Edits to a nanobody against a Gp49-like protein from Bacteroidales

The target is a Gp49-like PF05973 family protein from Bacteroidales, possibly one domain of a longer protein.

Target sequence: MDEQIREIFYSEDYESFYSMLNVRQQEKYDYVEHIIKTQRIVNSKFIKKIEGSEFYEARISVGSDEYRTIVFAINASNFVDCSQVLFLNSFLKKDKKQYKKEVRKAEKLIEKYLED

The binder is a nanobody, numbered sequentially along the chain shown rather than by an antibody scheme.

Starting nanobody sequence: QVQLQESGGGLVMTGGSLRLSCAVSGRTDEVGAYAWFRQAPGKEREFVSGMNLFNGSTYSADSVKDRFTISRDKTKNTVYLQMNSLKPEDTAVYYCAANLFYLREGNWTVSALFYWGQGTQVTVSS

Predicted starting complex, target first:
Amino acid sequence: MDEQIREIFYSEDYESFYSMLNVRQQEKYDYVEHIIKTQRIVNSKFIKKIEGSEFYEARISVGSDEYRTIVFAINASNFVDCSQVLFLNSFLKKDKKQYKKEVRKAEKLIEKYLED
Amino acid sequence: QVQLQESGGGLVMTGGSLRLSCAVSGRTDEVGAYAWFRQAPGKEREFVSGMNLFNGSTYSADSVKDRFTISRDKTKNTVYLQMNSLKPEDTAVYYCAANLFYLREGNWTVSALFYWGQGTQVTVSS
Repeated sequence: MDEQIREIFYSEDYESFYSMLNVRQQEKYDYVEHIIKTQRIVNSKFIKKIEGSEFYEARISVGSDEYRTIVFAINASNFVDCSQVLFLNSFLKKDKKQYKKEVRKAEKLIEKYLED
Repeated sequence: QVQLQESGGGLVMTGGSLRLSCAVSGRTDEVGAYAWFRQAPGKEREFVSGMNLFNGSTYSADSVKDRFTISRDKTKNTVYLQMNSLKPEDTAVYYCAANLFYLREGNWTVSALFYWGQGTQVTVSS
């Protein structure tokens, strides 16, 4: 039985996207979430730093589809030491232009939440 | 900026019931979760019960499961904690808390991201 080492917080954008997923997609999301909650060192196939940003990407594969969730480490400068993370926005990865827009959306979301 | 004001605390006999209220104001349309925490003398603040506002799911600490129920009246911007079968070990200051983010099972802990009320004292006598 895996011990939880990270608390996860969810934005409304994340919850909305997740709620529209089918059962198989949600199961894959839940699996990656469980990995993030329980593993000190998370394999790069599941979580990876987004270079040039303050964010990480969670990586979820469902068949040939690749989904991404933008993640912010709240209480540490690196993911390994982090015990609190925020799931901001999630999307089906298509191309670089869309990806850049999603990262900018995450920047606006975090600015809004941490402004206070 | 979310303001929280608890009420309804007091003295109650073992086995009794009490309902706490929490009036919420400010950025209430942006709140993702409400929770109740408590702090007994000499102990750290601990989670009691919480509600995820996206889907209405509720969560409770094992020590109060089956006895305490969190609920909400959206039209009154009020959160409640119904406490039944009270025990002396339930004696504590009870705090209402709000989070702009949504929370799921296993993640209801004291956090820098909660907004806190001032607390209301509940004393359970034997």

The structures and the effect of every edit are computed, inferred from how a structure prediction model rates the interface, and none has been measured.

1. S111 lies in the long CDR3 loop of the nanobody. What does S111M do, swapping a small polar side chain for a longer, greasy one? Predicted affinity decreases, so the starting design remains the best design so far. Neither side chain does more than graze the target's Q84. The one loss is nearby: the binder's L113 no longer rests against the target's F9. Perhaps the bulkier methionine disturbs its neighbors in the loop.

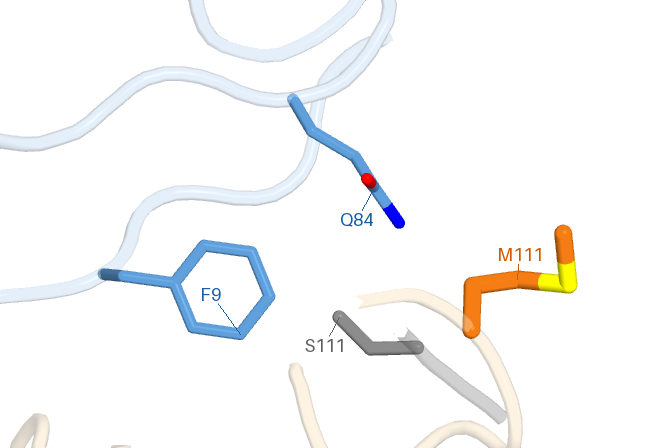
S111M in close-up, with the old side chain in gray, the new one in orange and the target's F9 and Q84 in blue. These views use one predicted model apiece and draw its polar contacts as dashes; some don't hold up in repeat predictions, and the text doesn't count them.

2. F54 sits in CDR2. Can a flexible methionine stand in for the aromatic ring, as F54M? It makes a poorer predicted binder, and F54 stays. The phenylalanine lies against the target's E15, S16 and S19; the methionine touches E12 and E15 instead. CDR3 also shifts: F101 trades the target's F9 for S11, N99 gains contact with F9, and N107 loses a hydrogen bond to the backbone of I8. Perhaps methionine, with neither a ring nor a polar group, gives too little in return for what is lost.

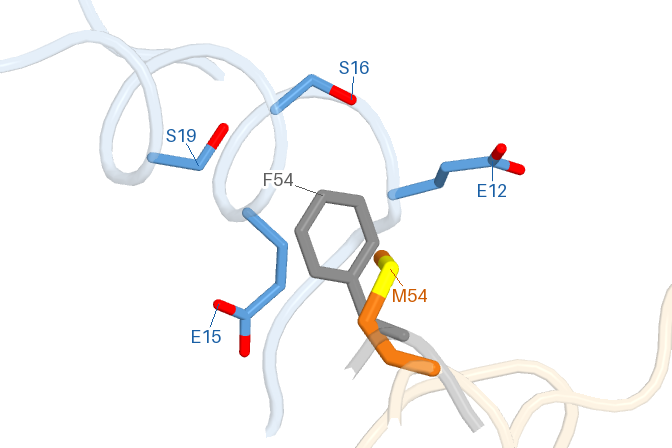
F54M in close-up, with the target's E12, E15, S16 and S19.

3. What if the same position takes a small polar side chain, F54T? This edit is predicted to be strongly harmful, and it is dropped. Threonine keeps no lasting contact with the target, so everything F54 does against E15, S16 and S19 is gone. In CDR3, F101 again leaves the target's F9 for S11, while T109 gains a hydrogen bond to Q84. Threonine is probably too short to replace the lost contacts.

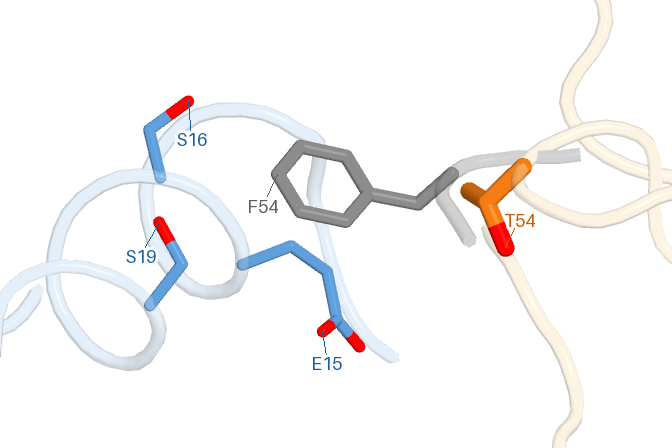
F54T in close-up, with the target's E15, S16 and S19.

4. G32, in CDR1, has no side chain to speak of. What does a long, positively charged one do there, as G32R? Predicted affinity increases, and G32R is carried forward as the best design so far. The glycine has no steady contact with the target, whereas the arginine forms a salt bridge with the target's E12. The gain plausibly comes from pairing opposite charges where nothing was in use before.

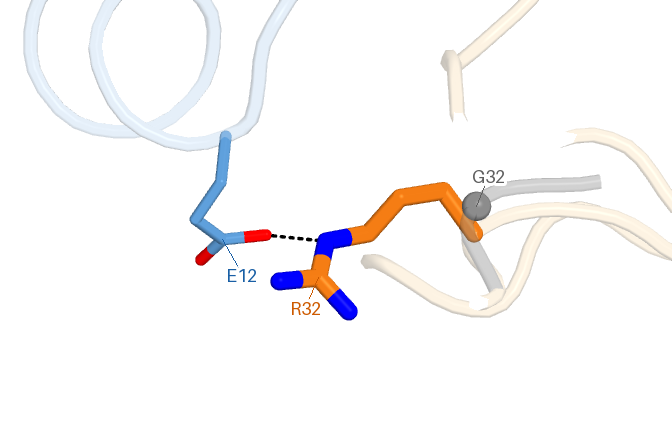
G32R in close-up, with the target's E12.

5. Also in CDR1, does it matter if E30 is shortened by one carbon while keeping its negative charge, as E30D? The edit is predicted to be harmless, with no real change either way, so E30 is kept. Before and after, the side chain only brushes the target's K112. With the same charge and so little contact at stake, a flat result is unsurprising.

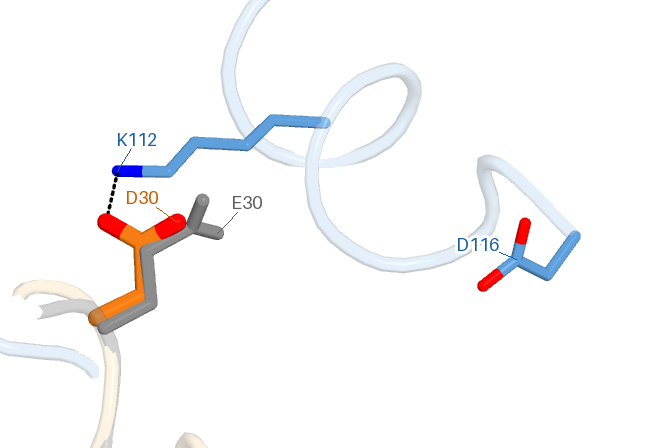
E30D in close-up, with the target's K112 and D116.

6. R32 is now part of the best design so far. What happens if its charge is reversed, as R32D? Predicted affinity drops sharply, and R32 stays. The arginine's salt bridge with the target's E12 disappears, and the model cannot place the aspartate with any confidence, so its new surroundings are unclear. The likeliest reason is charge: aspartate and E12 are both negative and should repel each other.

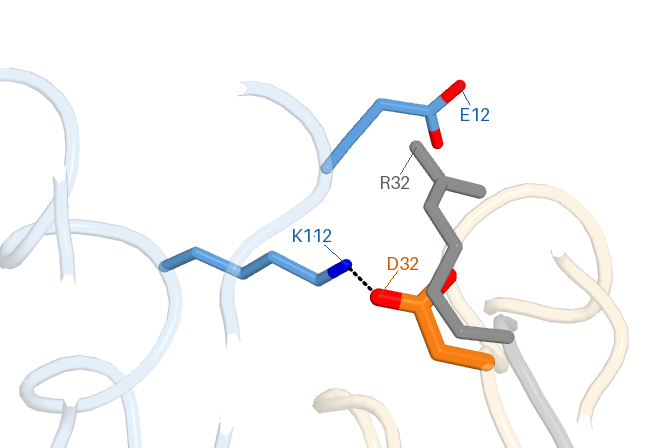
R32D in close-up, with the target's E12 and K112.

7. Back in CDR3, how does the loop take a rigid proline in place of serine, as S111P? Very badly: it is a much poorer predicted binder, and S111 is retained. In the current best design, the serine hydrogen-bonds to the target's E7, and its backbone hydrogen-bonds to Q84. Both bonds are lost. The proline rests against F9 instead, while L113 gives up its own contact there. Proline's side chain is not polar and cannot replace the serine's hydrogen bond, which probably explains part of the damage.

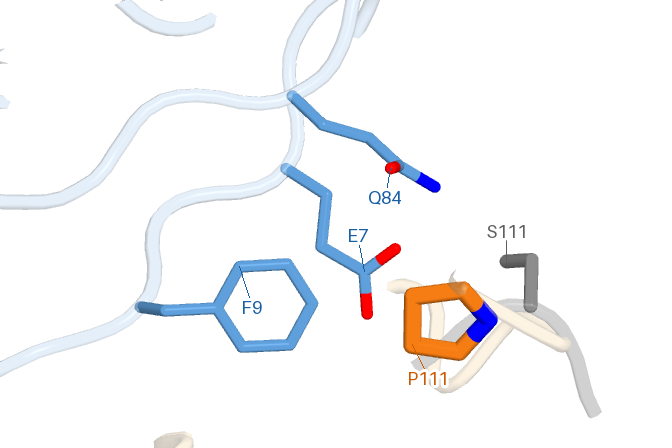
S111P in close-up, with the target's E7, F9 and Q84.

8. S111M was tried before R32 was in place. Does it fare differently now? It is predicted to be harmful once more, this time by a wide margin, and the best design so far is unchanged. The backbone hydrogen bond to the target's Q84 survives, but the serine's bond to E7 does not, and L113 again comes away from F9. Methionine cannot replace the polar side chain's hydrogen bond, which may be why it costs more here, where the model shows that bond in place.

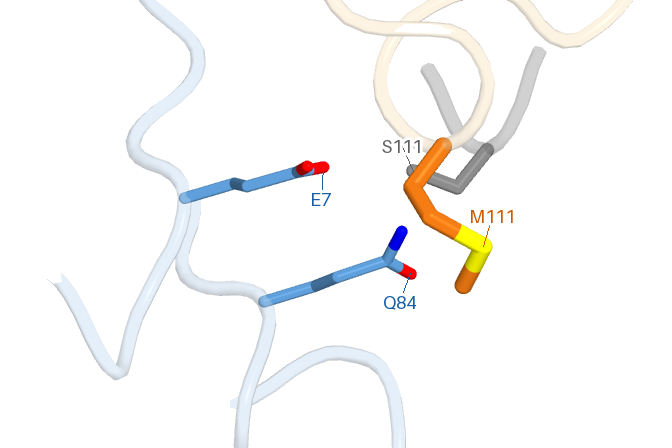
S111M, made with R32 present, in close-up with the target's E7 and Q84.

9. In CDR2, what does a polar amide do in place of the phenylalanine, as F54N? Predicted affinity holds about level, so the edit is not carried forward. Asparagine merely skims the target's E15, and the contacts with S16 and S19 go. Elsewhere, L100 picks up the target's Y113, while Y102 loses Y10 and S11. These contacts do not explain why asparagine is tolerated when threonine, tried before R32 was added, was not.

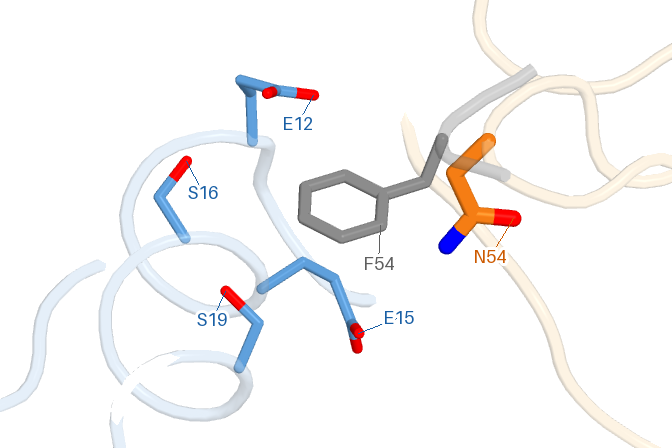
F54N in close-up, with the target's E12, E15, S16 and S19.

10. Y102 lies near the middle of CDR3. Can its large aromatic side chain give way to a negatively charged one, as Y102E? No: predicted affinity falls steeply, and Y102 stays. The tyrosine touches the target's Y10, S11, E12 and E15, hydrogen-bonds to E12, and pairs backbone to backbone with Y10. With glutamate, the model has no trustworthy placement for the residue. A negative charge beside E12 and E15 is a probable cause, along with the loss of the aromatic ring.

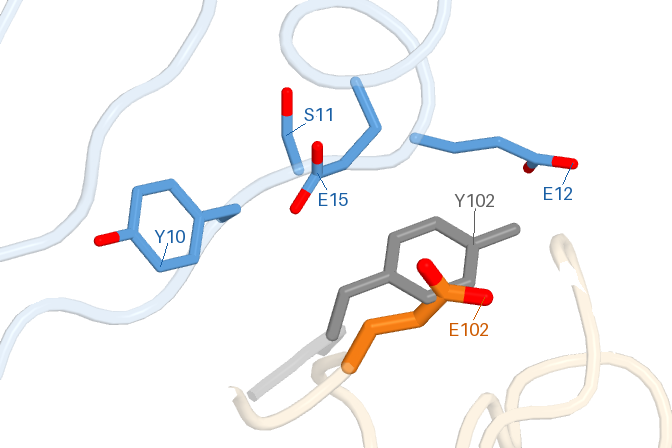
Y102E in close-up, with the target's Y10, S11, E12 and E15.

11. Position 54 has now been tried with methionine, threonine and asparagine. What about a long, positive side chain, F54R? This is a better predicted binder, and F54R joins G32R in the best design so far. The phenylalanine's contacts with the target's S16 and S19 are given up, but the arginine still lies against E15 and adds a salt bridge with E12. L100 also gains contact with Y113. The benefit probably reflects a positive charge meeting an acidic patch.

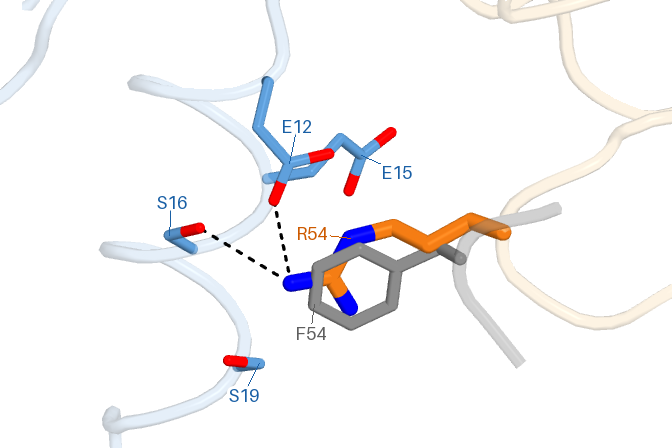
F54R in close-up, with the target's E12, E15, S16 and S19.

12. L103 is a mid-sized greasy residue in CDR3. Is a larger aromatic one, L103F, an improvement? It is predicted to be very harmful, and L103 is kept. Leucine and phenylalanine both rest against the target's F9, and the only other change in contacts is that N99 comes away from F9. That does not account for so large a drop; the extra bulk may simply fit poorly.

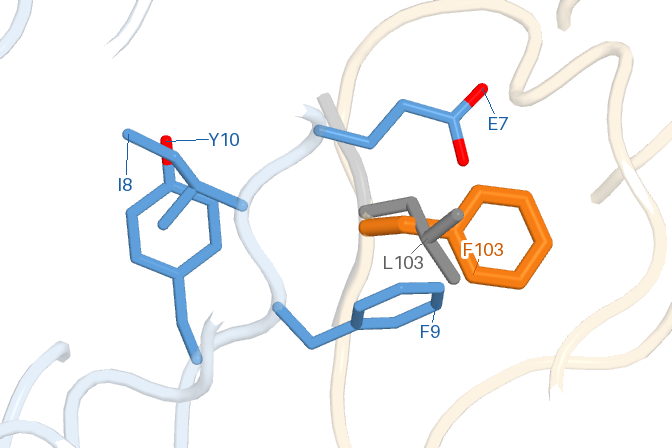
L103F in close-up, with the target's E7, I8, F9 and Y10.

13. N99 comes early in CDR3. What follows from trimming it to a smaller polar residue, as N99S? Predicted affinity increases, and N99S is carried forward with G32R and F54R. Asparagine lies against the target's F9, while serine hardly reaches it, so the direct contact shrinks. The gains are elsewhere: F114 now meets F9, F101 meets L114, and R54 adds a hydrogen bond to S19. Perhaps the smaller side chain leaves room for greasy neighbors to settle.

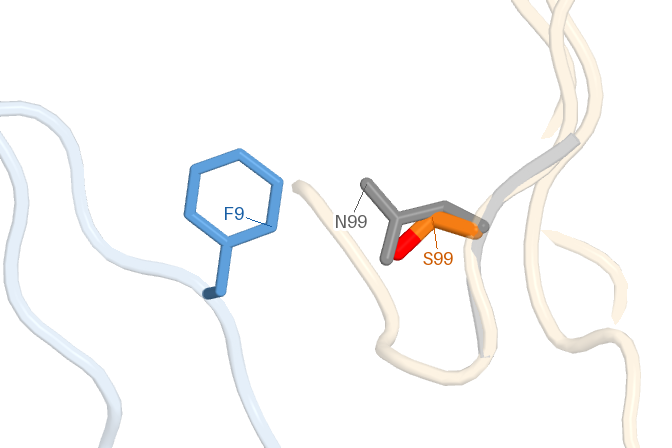
N99S in close-up, with the target's F9.

14. If a bigger side chain was tried at 103, what about a smaller, more polar one, L103T? It is a poorer predicted binder, and the leucine remains. L103 touches the target's E7 and F9; threonine keeps only F9, and F101 loses L114. A new salt bridge between the binder's E105 and the target's K37 does not make up for this. Threonine is less greasy than leucine, which likely suits it less to sitting beside F9.

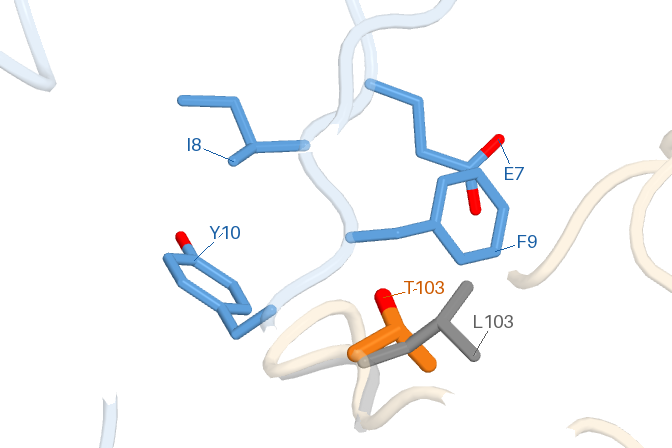
L103T in close-up, with the target's E7, I8, F9 and Y10.

15. How much rests on the arginine at 54 now? R54S replaces it with a short, uncharged side chain. The edit is predicted to be harmful, and R54 stays. The arginine's salt bridge with the target's E12, its contact with E15 and its hydrogen bond to S19 all vanish, and serine finds nothing lasting in their place. It is probably too short, and it lacks the charge.

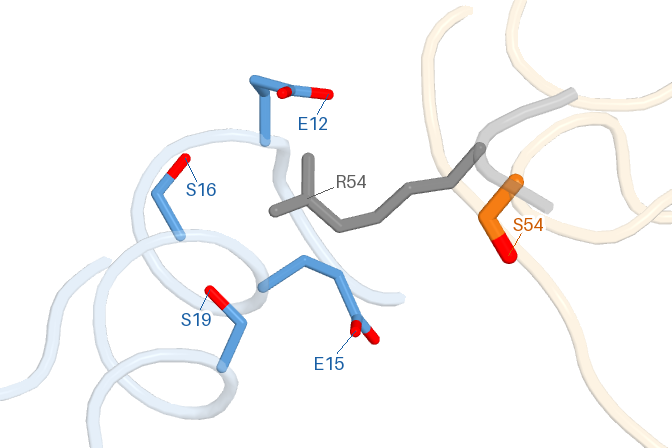
R54S in close-up, with the target's E12, E15, S16 and S19.

16. Would histidine, a ring that is only sometimes charged, serve in place of that arginine, as R54H? Predicted affinity decreases here too, so R54 is kept. Histidine just grazes the target's S19, and the links to E12 and E15 are gone. It is shorter than arginine and less reliably positive, a reasonable explanation for the loss.

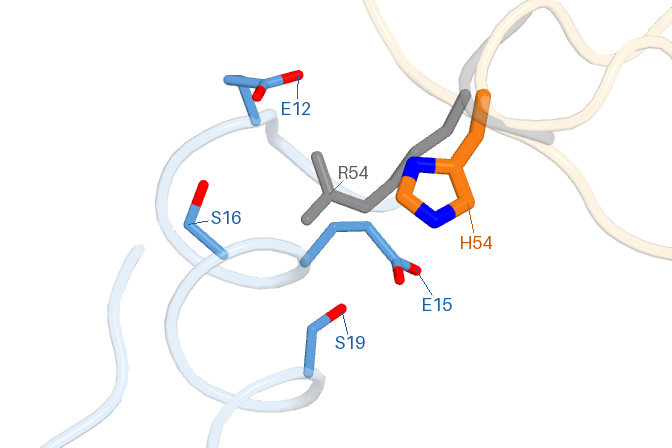
R54H in close-up, with the target's E12, E15, S16 and S19.

17. W108 is a large aromatic residue in CDR3. Does a positive charge do better there, as W108R? It gives a poorer predicted binder, and W108 stays. The tryptophan only skirts the target's E7. The arginine hydrogen-bonds to E7 through its backbone, and T109 now touches E7 as well, but F101 loses L114. These gains and losses are mixed and do not clearly explain the result. Notably, no salt bridge to E7 forms, so a nearby glutamate is not enough to make arginine useful.

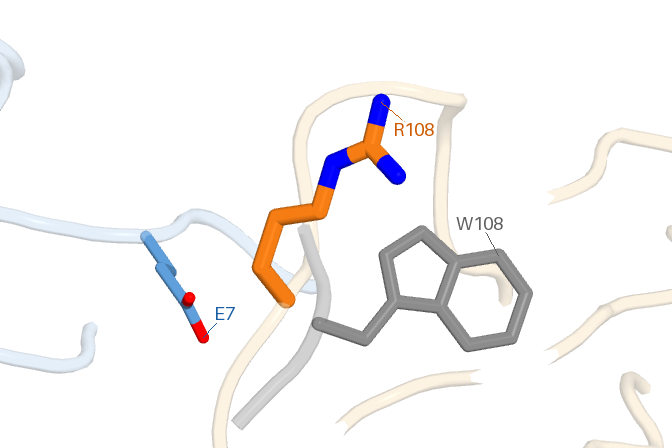
W108R in close-up, with the target's E7.

The overall best design is therefore the starting nanobody with G32R/F54R/N99S, a far better predicted binder than the start.

Final nanobody sequence: QVQLQESGGGLVMTGGSLRLSCAVSGRTDEVRAYAWFRQAPGKEREFVSGMNLRNGSTYSADSVKDRFTISRDKTKNTVYLQMNSLKPEDTAVYYCAASLFYLREGNWTVSALFYWGQGTQVTVSS

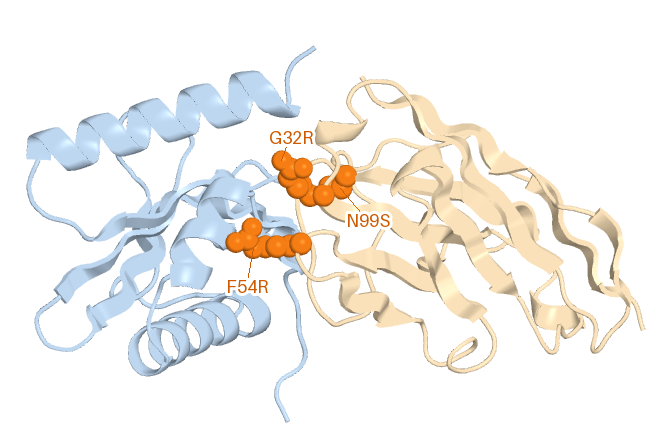
The whole final complex, target in pale blue and binder in pale orange, with the side chains that differ from the start as orange spheres.

What does this target want from a binder? The predictions favor positive charge facing its acidic patch around E12 and E15. Arginine at 32 and at 54 each helps when added alone, and both form salt bridges with E12 in the final model. Aspartate at 32 is strongly disfavored, as is glutamate at 102, where the tyrosine is best kept. At 54, methionine and threonine fall below the original phenylalanine and asparagine roughly matches it, while serine and histidine fall below arginine.

Around the target's F9, the predictions favor a greasy side chain of moderate size at 103: leucine outdoes both phenylalanine and threonine. Position 111 wants a small serine that can hydrogen-bond, not methionine or proline. Serine at 99 is preferred to asparagine, for reasons the contacts only hint at, and tryptophan at 108 is better not swapped for arginine. F101, which touches F9 and L114, and R104, which forms salt bridges with E15 and E33, look important in the final model, but neither was edited, so their worth is untested.